# Side-chain swaps in a minibinder against a bacterial DUF1834 protein

The target, a bacterial DUF1834 domain-containing protein: MATFSWTAVEDAVLAALEARVGPLIQTLKTYQGDWLEDLQRQGWRLPAVLLLLERSRAEQMTARSFDVILDFRLLVVVRQLRGEEAGRREEGGVYQILAEIREALWNQDLGLDILPLGLIQEEPLLNTQEFTVYAADYRTGAVQNI

The starting binder, 77 residues long: MALTEEDREIIARKLEDFKFVLSLSPTLDEVIRLIKAGDDDRAIELLEEIVRDNSNQPTIRRRAEEFLELFKEKAAQ

The site combines target strands, bearing Glu59, Met61, Asp67 and Val143, with loops bearing Trp106, Asn107 and the stretch from Asp113 to Pro116. The binder meets it with helices 1 and 4, the start of helix 2 and adjoining loops.

All structures and effects here are computational predictions, judged at the interface, and none is measured. Each mutant is made from and compared with the reference, the best design so far, which is initially the starting binder.

## R62N and F67V

Problem: Do R62N and F67V hurt binding?

Solution: Yes, predicted binding suffers greatly. In the reference, helix 4 rests Arg62 on target Val143 and Phe67 on target Met61. Shortening both may remove needed packing, but the mutant has no reliable pose to check.

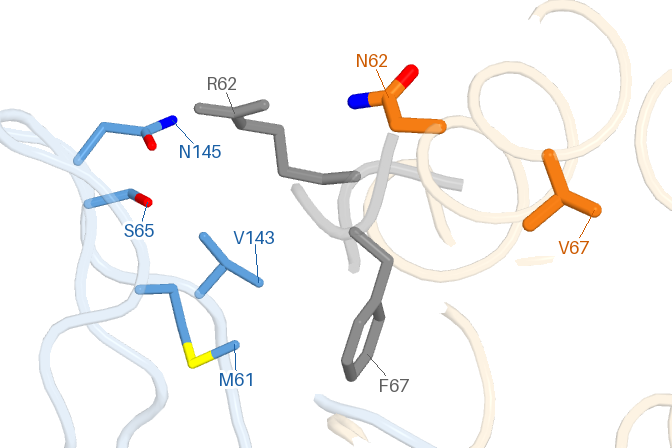
R62N and F67V near target Met61 and Val143, with old side chains gray, new ones orange and target residues blue. In every panel, a dashed line is a polar contact in that particular model; the description keeps to bonds found in a majority of the models.

## T59A

Problem: Would T59A strengthen the binder's grip?

Solution: Yes, the predicted grip is stronger, and this becomes the reference. Thr59, in helix 4, hydrogen-bonds to the backbone of target Asp113 and Ile114. Alanine keeps the packing against target Ile114 and Leu115 and bonds to Asp113 through its own backbone. Although binder Gln57 also loses hydrogen bonds, the smaller side chain may seat the helix more comfortably.

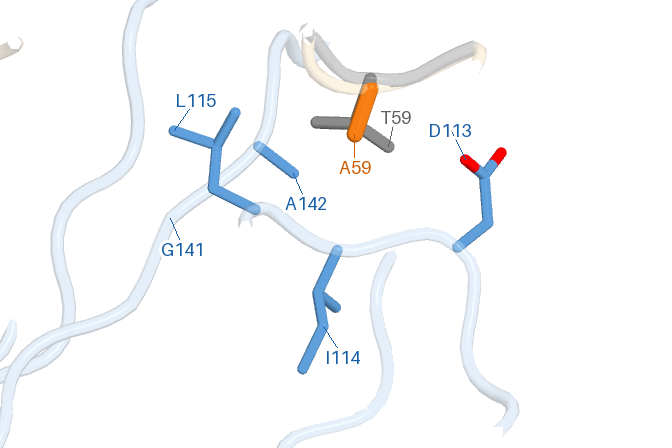
T59A beside target Asp113, Ile114 and Leu115.

## F67Y

Problem: What is the call on F67Y: keep, cut or indifferent?

Solution: Cut; modelled binding worsens. Tyrosine still touches target Met61, but binder Lys14 loses its contact there, and other packing loosens. The added hydroxyl may suit this nonpolar spot poorly.

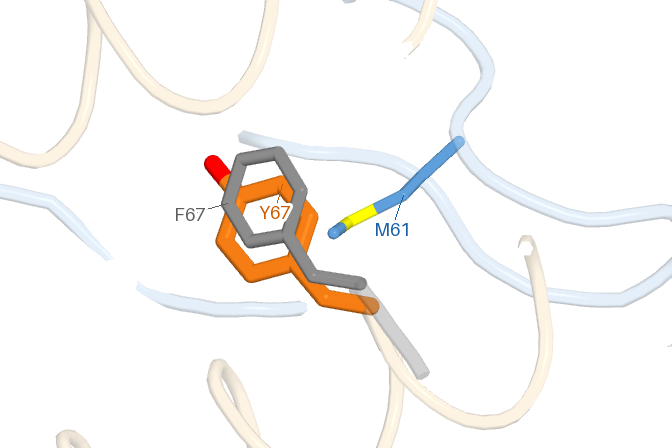
F67Y against target Met61.

## F20R, A59G, R63K and L70R

Problem: Do F20R, A59G, R63K and L70R together improve binding?

Solution: No, they are a large predicted regression, with no dependable pose. Charges replace the loop's Phe20, which lies on target Leu115, and helix 4's Leu70, which lies on target Met61. Glycine may also loosen that helix, while lysine retains the charge facing target Asp67. No single swap can be blamed.

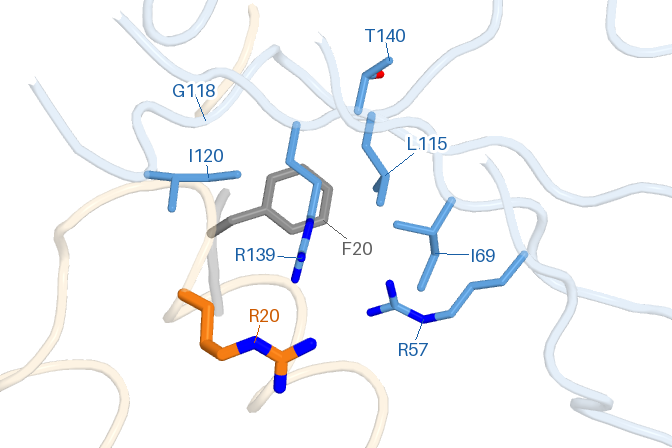
F20R near target Leu115, Gly118, Arg139 and Thr140.

## R63Y

Problem: Would R63Y hurt how the binder sticks?

Solution: No, likely no real effect, and the reference stays. Helix 4 gives up Arg63's salt bridge to target Asp67, while the tyrosine keeps contact with target Val143 and adds packing on Leu115 and Ala142. The new packing plausibly offsets the lost charge pair.

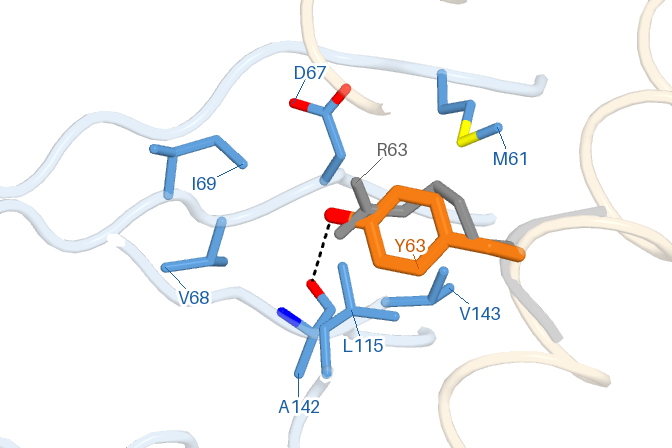
R63Y among target Asp67, Leu115, Ala142 and Val143.

## A59L

Problem: Does A59L hurt binding?

Solution: Yes, predicted binding falls sharply. Leucine reaches further, to target Ala142 and Val143, but the backbone hydrogen bond to target Asp113 disappears, as does binder Arg63's packing on Val143. The extra bulk probably props the helix away.

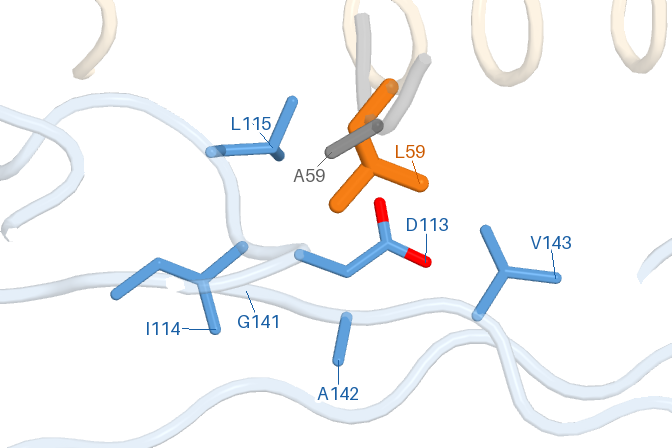
A59L beside target Asp113, Leu115, Ala142 and Val143.

## V21D, F67L, E69D and E73W

Problem: Would V21D, F67L, E69D and E73W strengthen the grip?

Solution: No, the modelled grip is far weaker, and no pose is trustworthy. Binder Glu69 and Glu73 only graze target Thr62. Likelier causes are the charge replacing Val21, which sits on target Leu115 and Pro116, or the loss of Phe67's ring from target Met61, though neither is isolated.

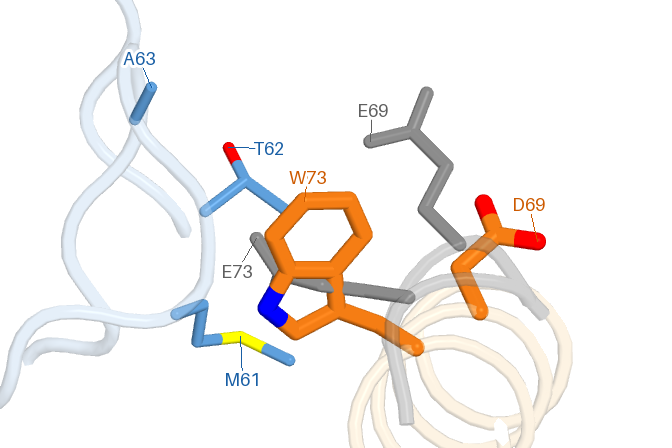
E73W and E69D near target Met61, Thr62 and Ala63.

## D17Y, Q57W, R62N and E69A

Problem: Keep, cut or indifferent on D17Y, Q57W, R62N and E69A?

Solution: Cut; predicted binding is much worse, without a credible pose. The swaps remove the charges that pair binder Asp17 with target Arg57 and binder Arg62 with target Asp113. They also alter light contacts with target Pro116 and Thr62. The individual costs are unknown.

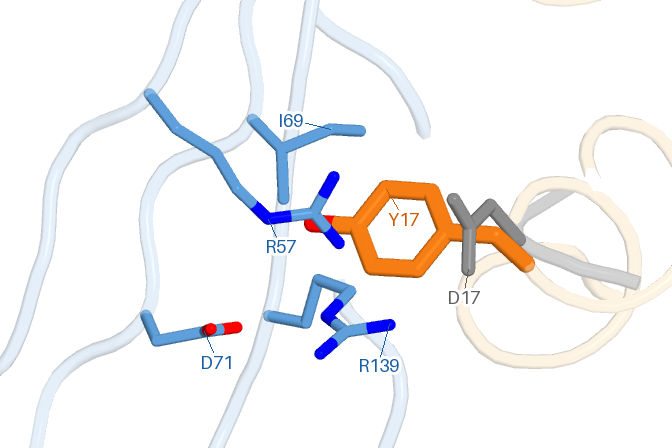
D17Y, laid onto the earlier design's pose, near target Arg57, Ile69 and Arg139.

## F18D

Problem: Is the F18D mutant an improvement?

Solution: No, it is a predicted regression. Phe18, in helix 1, packs against target Leu115, which aspartate hardly reaches. Binder Leu22 also slips off target Trp106. A short, charged side chain seems a poor cover for this hydrophobic patch.

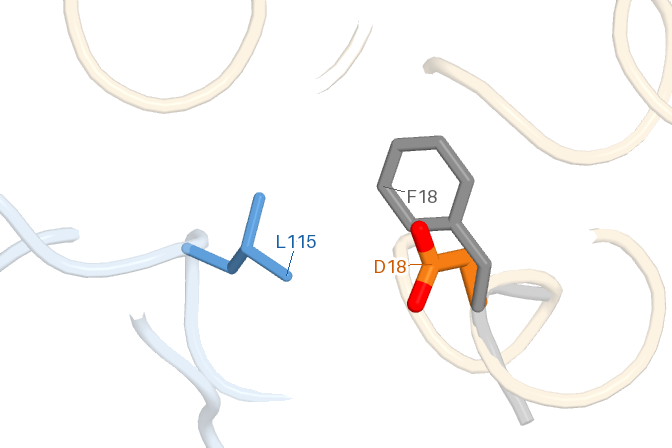
F18D beside target Leu115.

## K14F, F20W, E66R and L70V

Problem: Would K14F, F20W, E66R and L70V hurt how the binder sticks?

Solution: Yes, they are predicted to hurt badly. The pose shifts, and Trp20 lies toward target Leu117, without Phe20's contact with Leu115. Binder position 14 loses its salt bridge to target Glu59, and position 66 leaves target Met61, though Val70 stays on it. Binder Val21 and Leu22 lose packing too, so the damage is hard to assign.

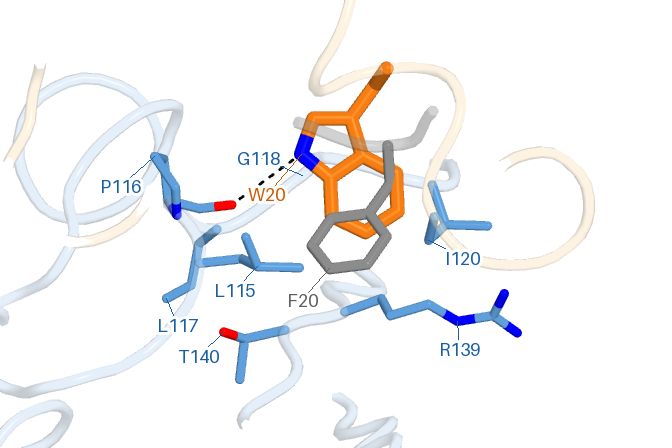
F20W near target Leu115, Pro116, Leu117 and Arg139.

## L22W

Problem: Does L22W hurt binding?

Solution: Yes, modelled binding weakens. Leu22, in helix 2, packs on target Trp106 and Asn107. Tryptophan gains a hydrogen bond to Asn107 but loses Trp106, suggesting that the compact leucine fits better.

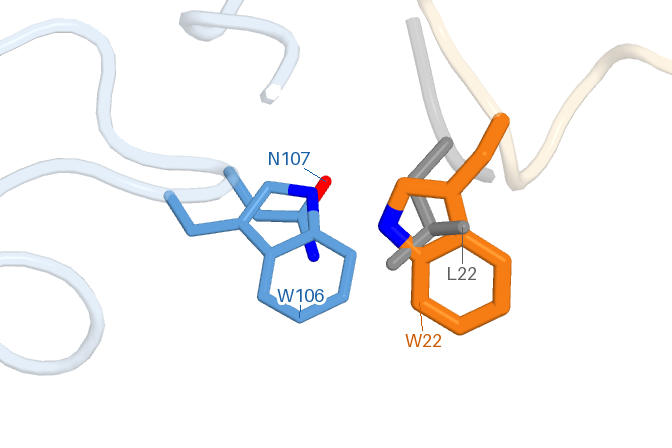
L22W beside target Trp106 and Asn107.

## K14R and R63K

Problem: Would K14R and R63K strengthen the grip?

Solution: Yes, predicted binding strengthens, and both pass into the new reference. Arg14 keeps the salt bridge to target Glu59 and now packs against it as well. Lys63 keeps the bridge to target Asp67 but drops a hydrogen bond to the target's Ala142 backbone. Both charges still suit their acidic partners, and the contacts do not clearly explain the gain.

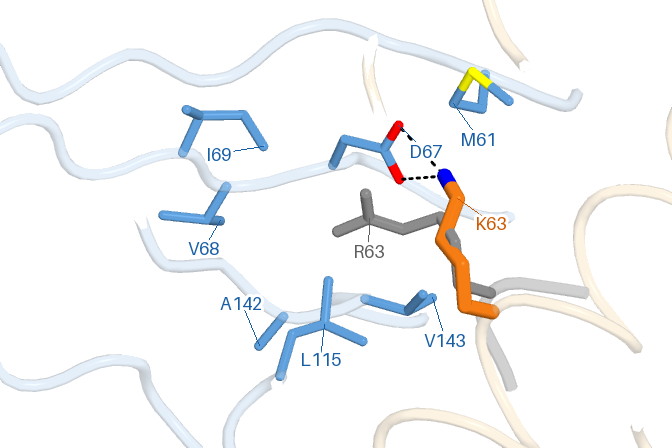
R63K near target Asp67, Ala142 and Val143.

## S23G, A59V, E69Q and E73I

Problem: What is the call on S23G, A59V, E69Q and E73I?

Solution: Cut; computed binding worsens greatly. Val59 lacks alanine's backbone hydrogen bond to target Asp113, and Ile73 lacks glutamate's bond to the target's Ala63 backbone. Gly23 loses a faint touch on target Asn107, while Gln69 stays on target Thr62. Crowding at 59 would echo A59L, but is not isolated here.

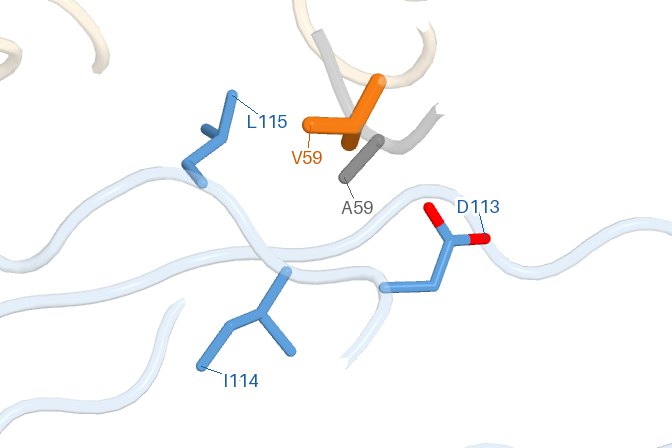
A59V beside target Asp113, Ile114 and Leu115.

## V21I and A59Y

Problem: Do V21I and A59Y represent an improvement?

Solution: No, the prediction is a large regression. Tyr59 retains the backbone bond to target Asp113, but Ile21 loses valine's contact with target Pro116, and binder Phe18 leaves target Leu115. Either enlargement may disturb the fit around this target loop.

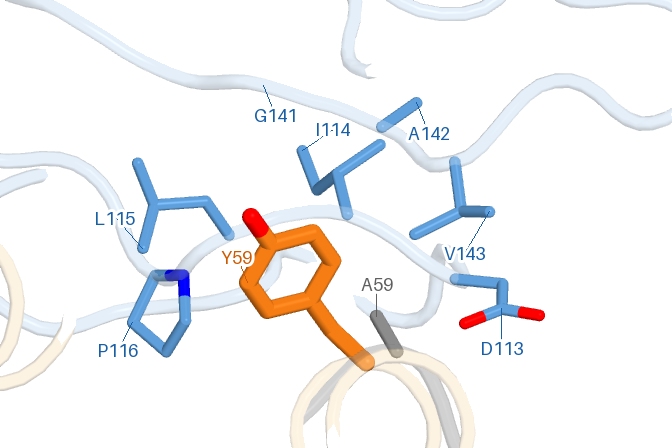
A59Y near target Asp113, Leu115, Pro116 and Ala142.

## E66Q

Problem: Would E66Q hurt how the binder sticks?

Solution: No, predicted binding barely moves, and the reference stays. Glu66, in helix 4, sits near the like charge of target Asp67. Glutamine hydrogen-bonds to it instead and keeps the packing on target Met61 and Val143. This tidier chemistry brings no evident gain.

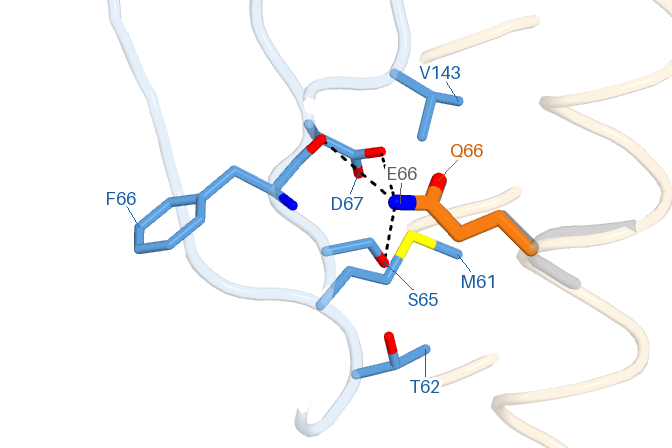
E66Q among target Met61, Ser65, Asp67 and Val143.

## R14A

Problem: Does R14A hurt binding?

Solution: No, modelled binding is essentially unchanged, so Arg14 stays. Alanine loses the salt bridge to target Glu59 and only brushes target Met61. The bridge appears dispensable, perhaps because neighbouring binder Arg13 can also pair with Glu59.

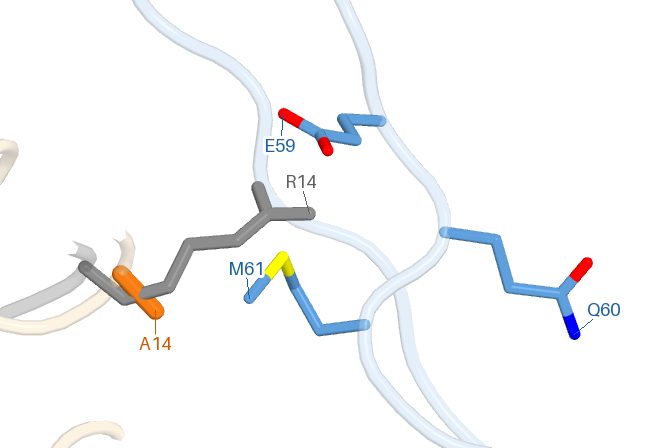
R14A near target Glu59 and Met61.

## D7G, D53E, K63R and E66Q

Problem: Would D7G, D53E, K63R and E66Q strengthen the grip?

Solution: No, the predicted grip stays roughly where it was, and none is adopted. Binder positions 7 and 53 make no lasting target contact. Arg63 bridges to target Asp67 as lysine does, and Gln66 preserves glutamate's packing, so the interface changes little.

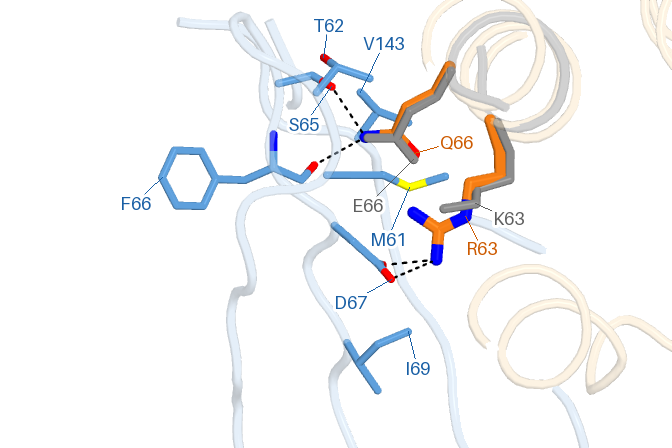
E66Q and K63R near target Met61, Ser65, Asp67 and Val143.

## E5P, K19A, S23D and E66A

Problem: Keep, cut or indifferent on E5P, K19A, S23D and E66A?

Solution: Keep; predicted binding improves, and all four enter the reference. Asp23 turns serine's faint touch on target Asn107 into a hydrogen bond. Ala66 gives up a bond to target Ser65 but still packs on Met61 and Val143, with no charge to repel Asp67. Binder Asp17 regains its bridge to target Arg57, while positions 5 and 19 have no steady contact. No swap earns the credit alone.

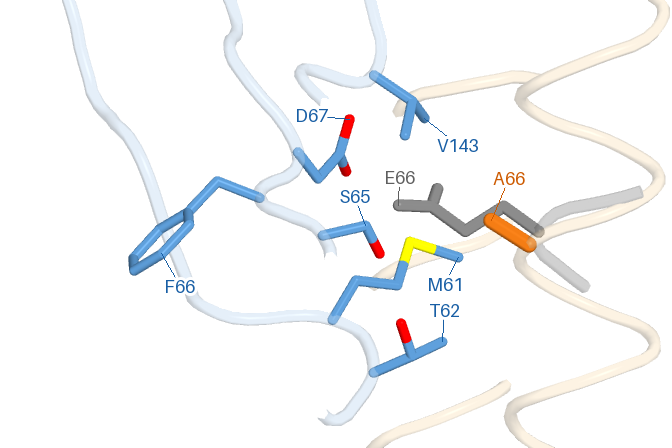
E66A near target Met61, Ser65, Asp67 and Val143.

## R13M, F20T, D23S and E73D

Problem: Do R13M, F20T, D23S and E73D improve binding?

Solution: No, predicted binding regresses steeply. Met13 loses the salt bridge to target Glu59, Ser23 the hydrogen bond to target Asn107, and Asp73 the bond to the target's Ala63 backbone. Thr20 keeps only target Arg139 from Phe20's broad footprint. These losses probably add up.

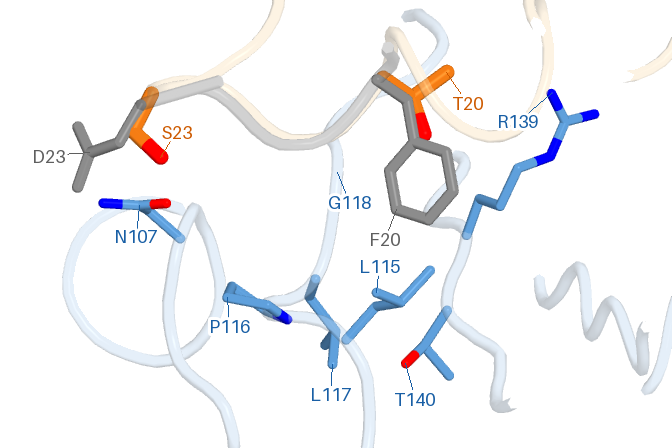
F20T and D23S near target Asn107, Leu115, Gly118 and Arg139.

## What this target wants

The best design carries E5P, K14R, K19A, S23D, T59A, R63K and E66A. Its interface is confidently modelled, and its predicted binding is far better than the starting binder's.

Its sequence: MALTPEDREIIARRLEDFAFVLDLSPTLDEVIRLIKAGDDDRAIELLEEIVRDNSNQPAIRRKAEAFLELFKEKAAQ

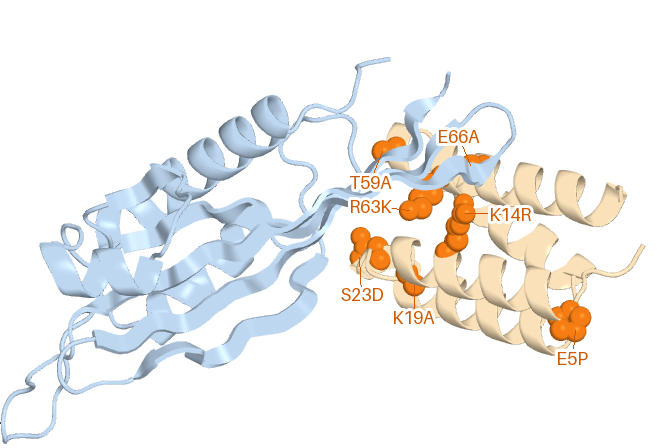
The final complex, with the target pale blue, the binder pale orange and side chains that differ from the start as orange spheres.

The predictions favor close hydrophobic cover of the target's Leu115 and Pro116 by binder Phe18, Phe20, Val21 and Ile60, with Leu22 on target Trp106. Binder position 59 does best as alanine, tucked against the same target loop. Binder Phe67 and Leu70 cover target Met61, and alanine suffices at 66. The evidence is firmest for positions 18, 22, 59 and 67, where single swaps change the outcome.

Around this core, the favored design pairs binder Arg13 and Arg14 with target Glu59, Asp17 with target Arg57 and Arg139, Arg62 with target Asp113, and Lys63 with target Asp67. Binder Asp23 and Glu73 add hydrogen bonds. The charges at 14 and 63 each appear replaceable.

The predictions argue against bulk at binder positions 59 and 22, a hydroxyl on the ring at 67, and charge in place of the hydrophobic side chains around target Leu115.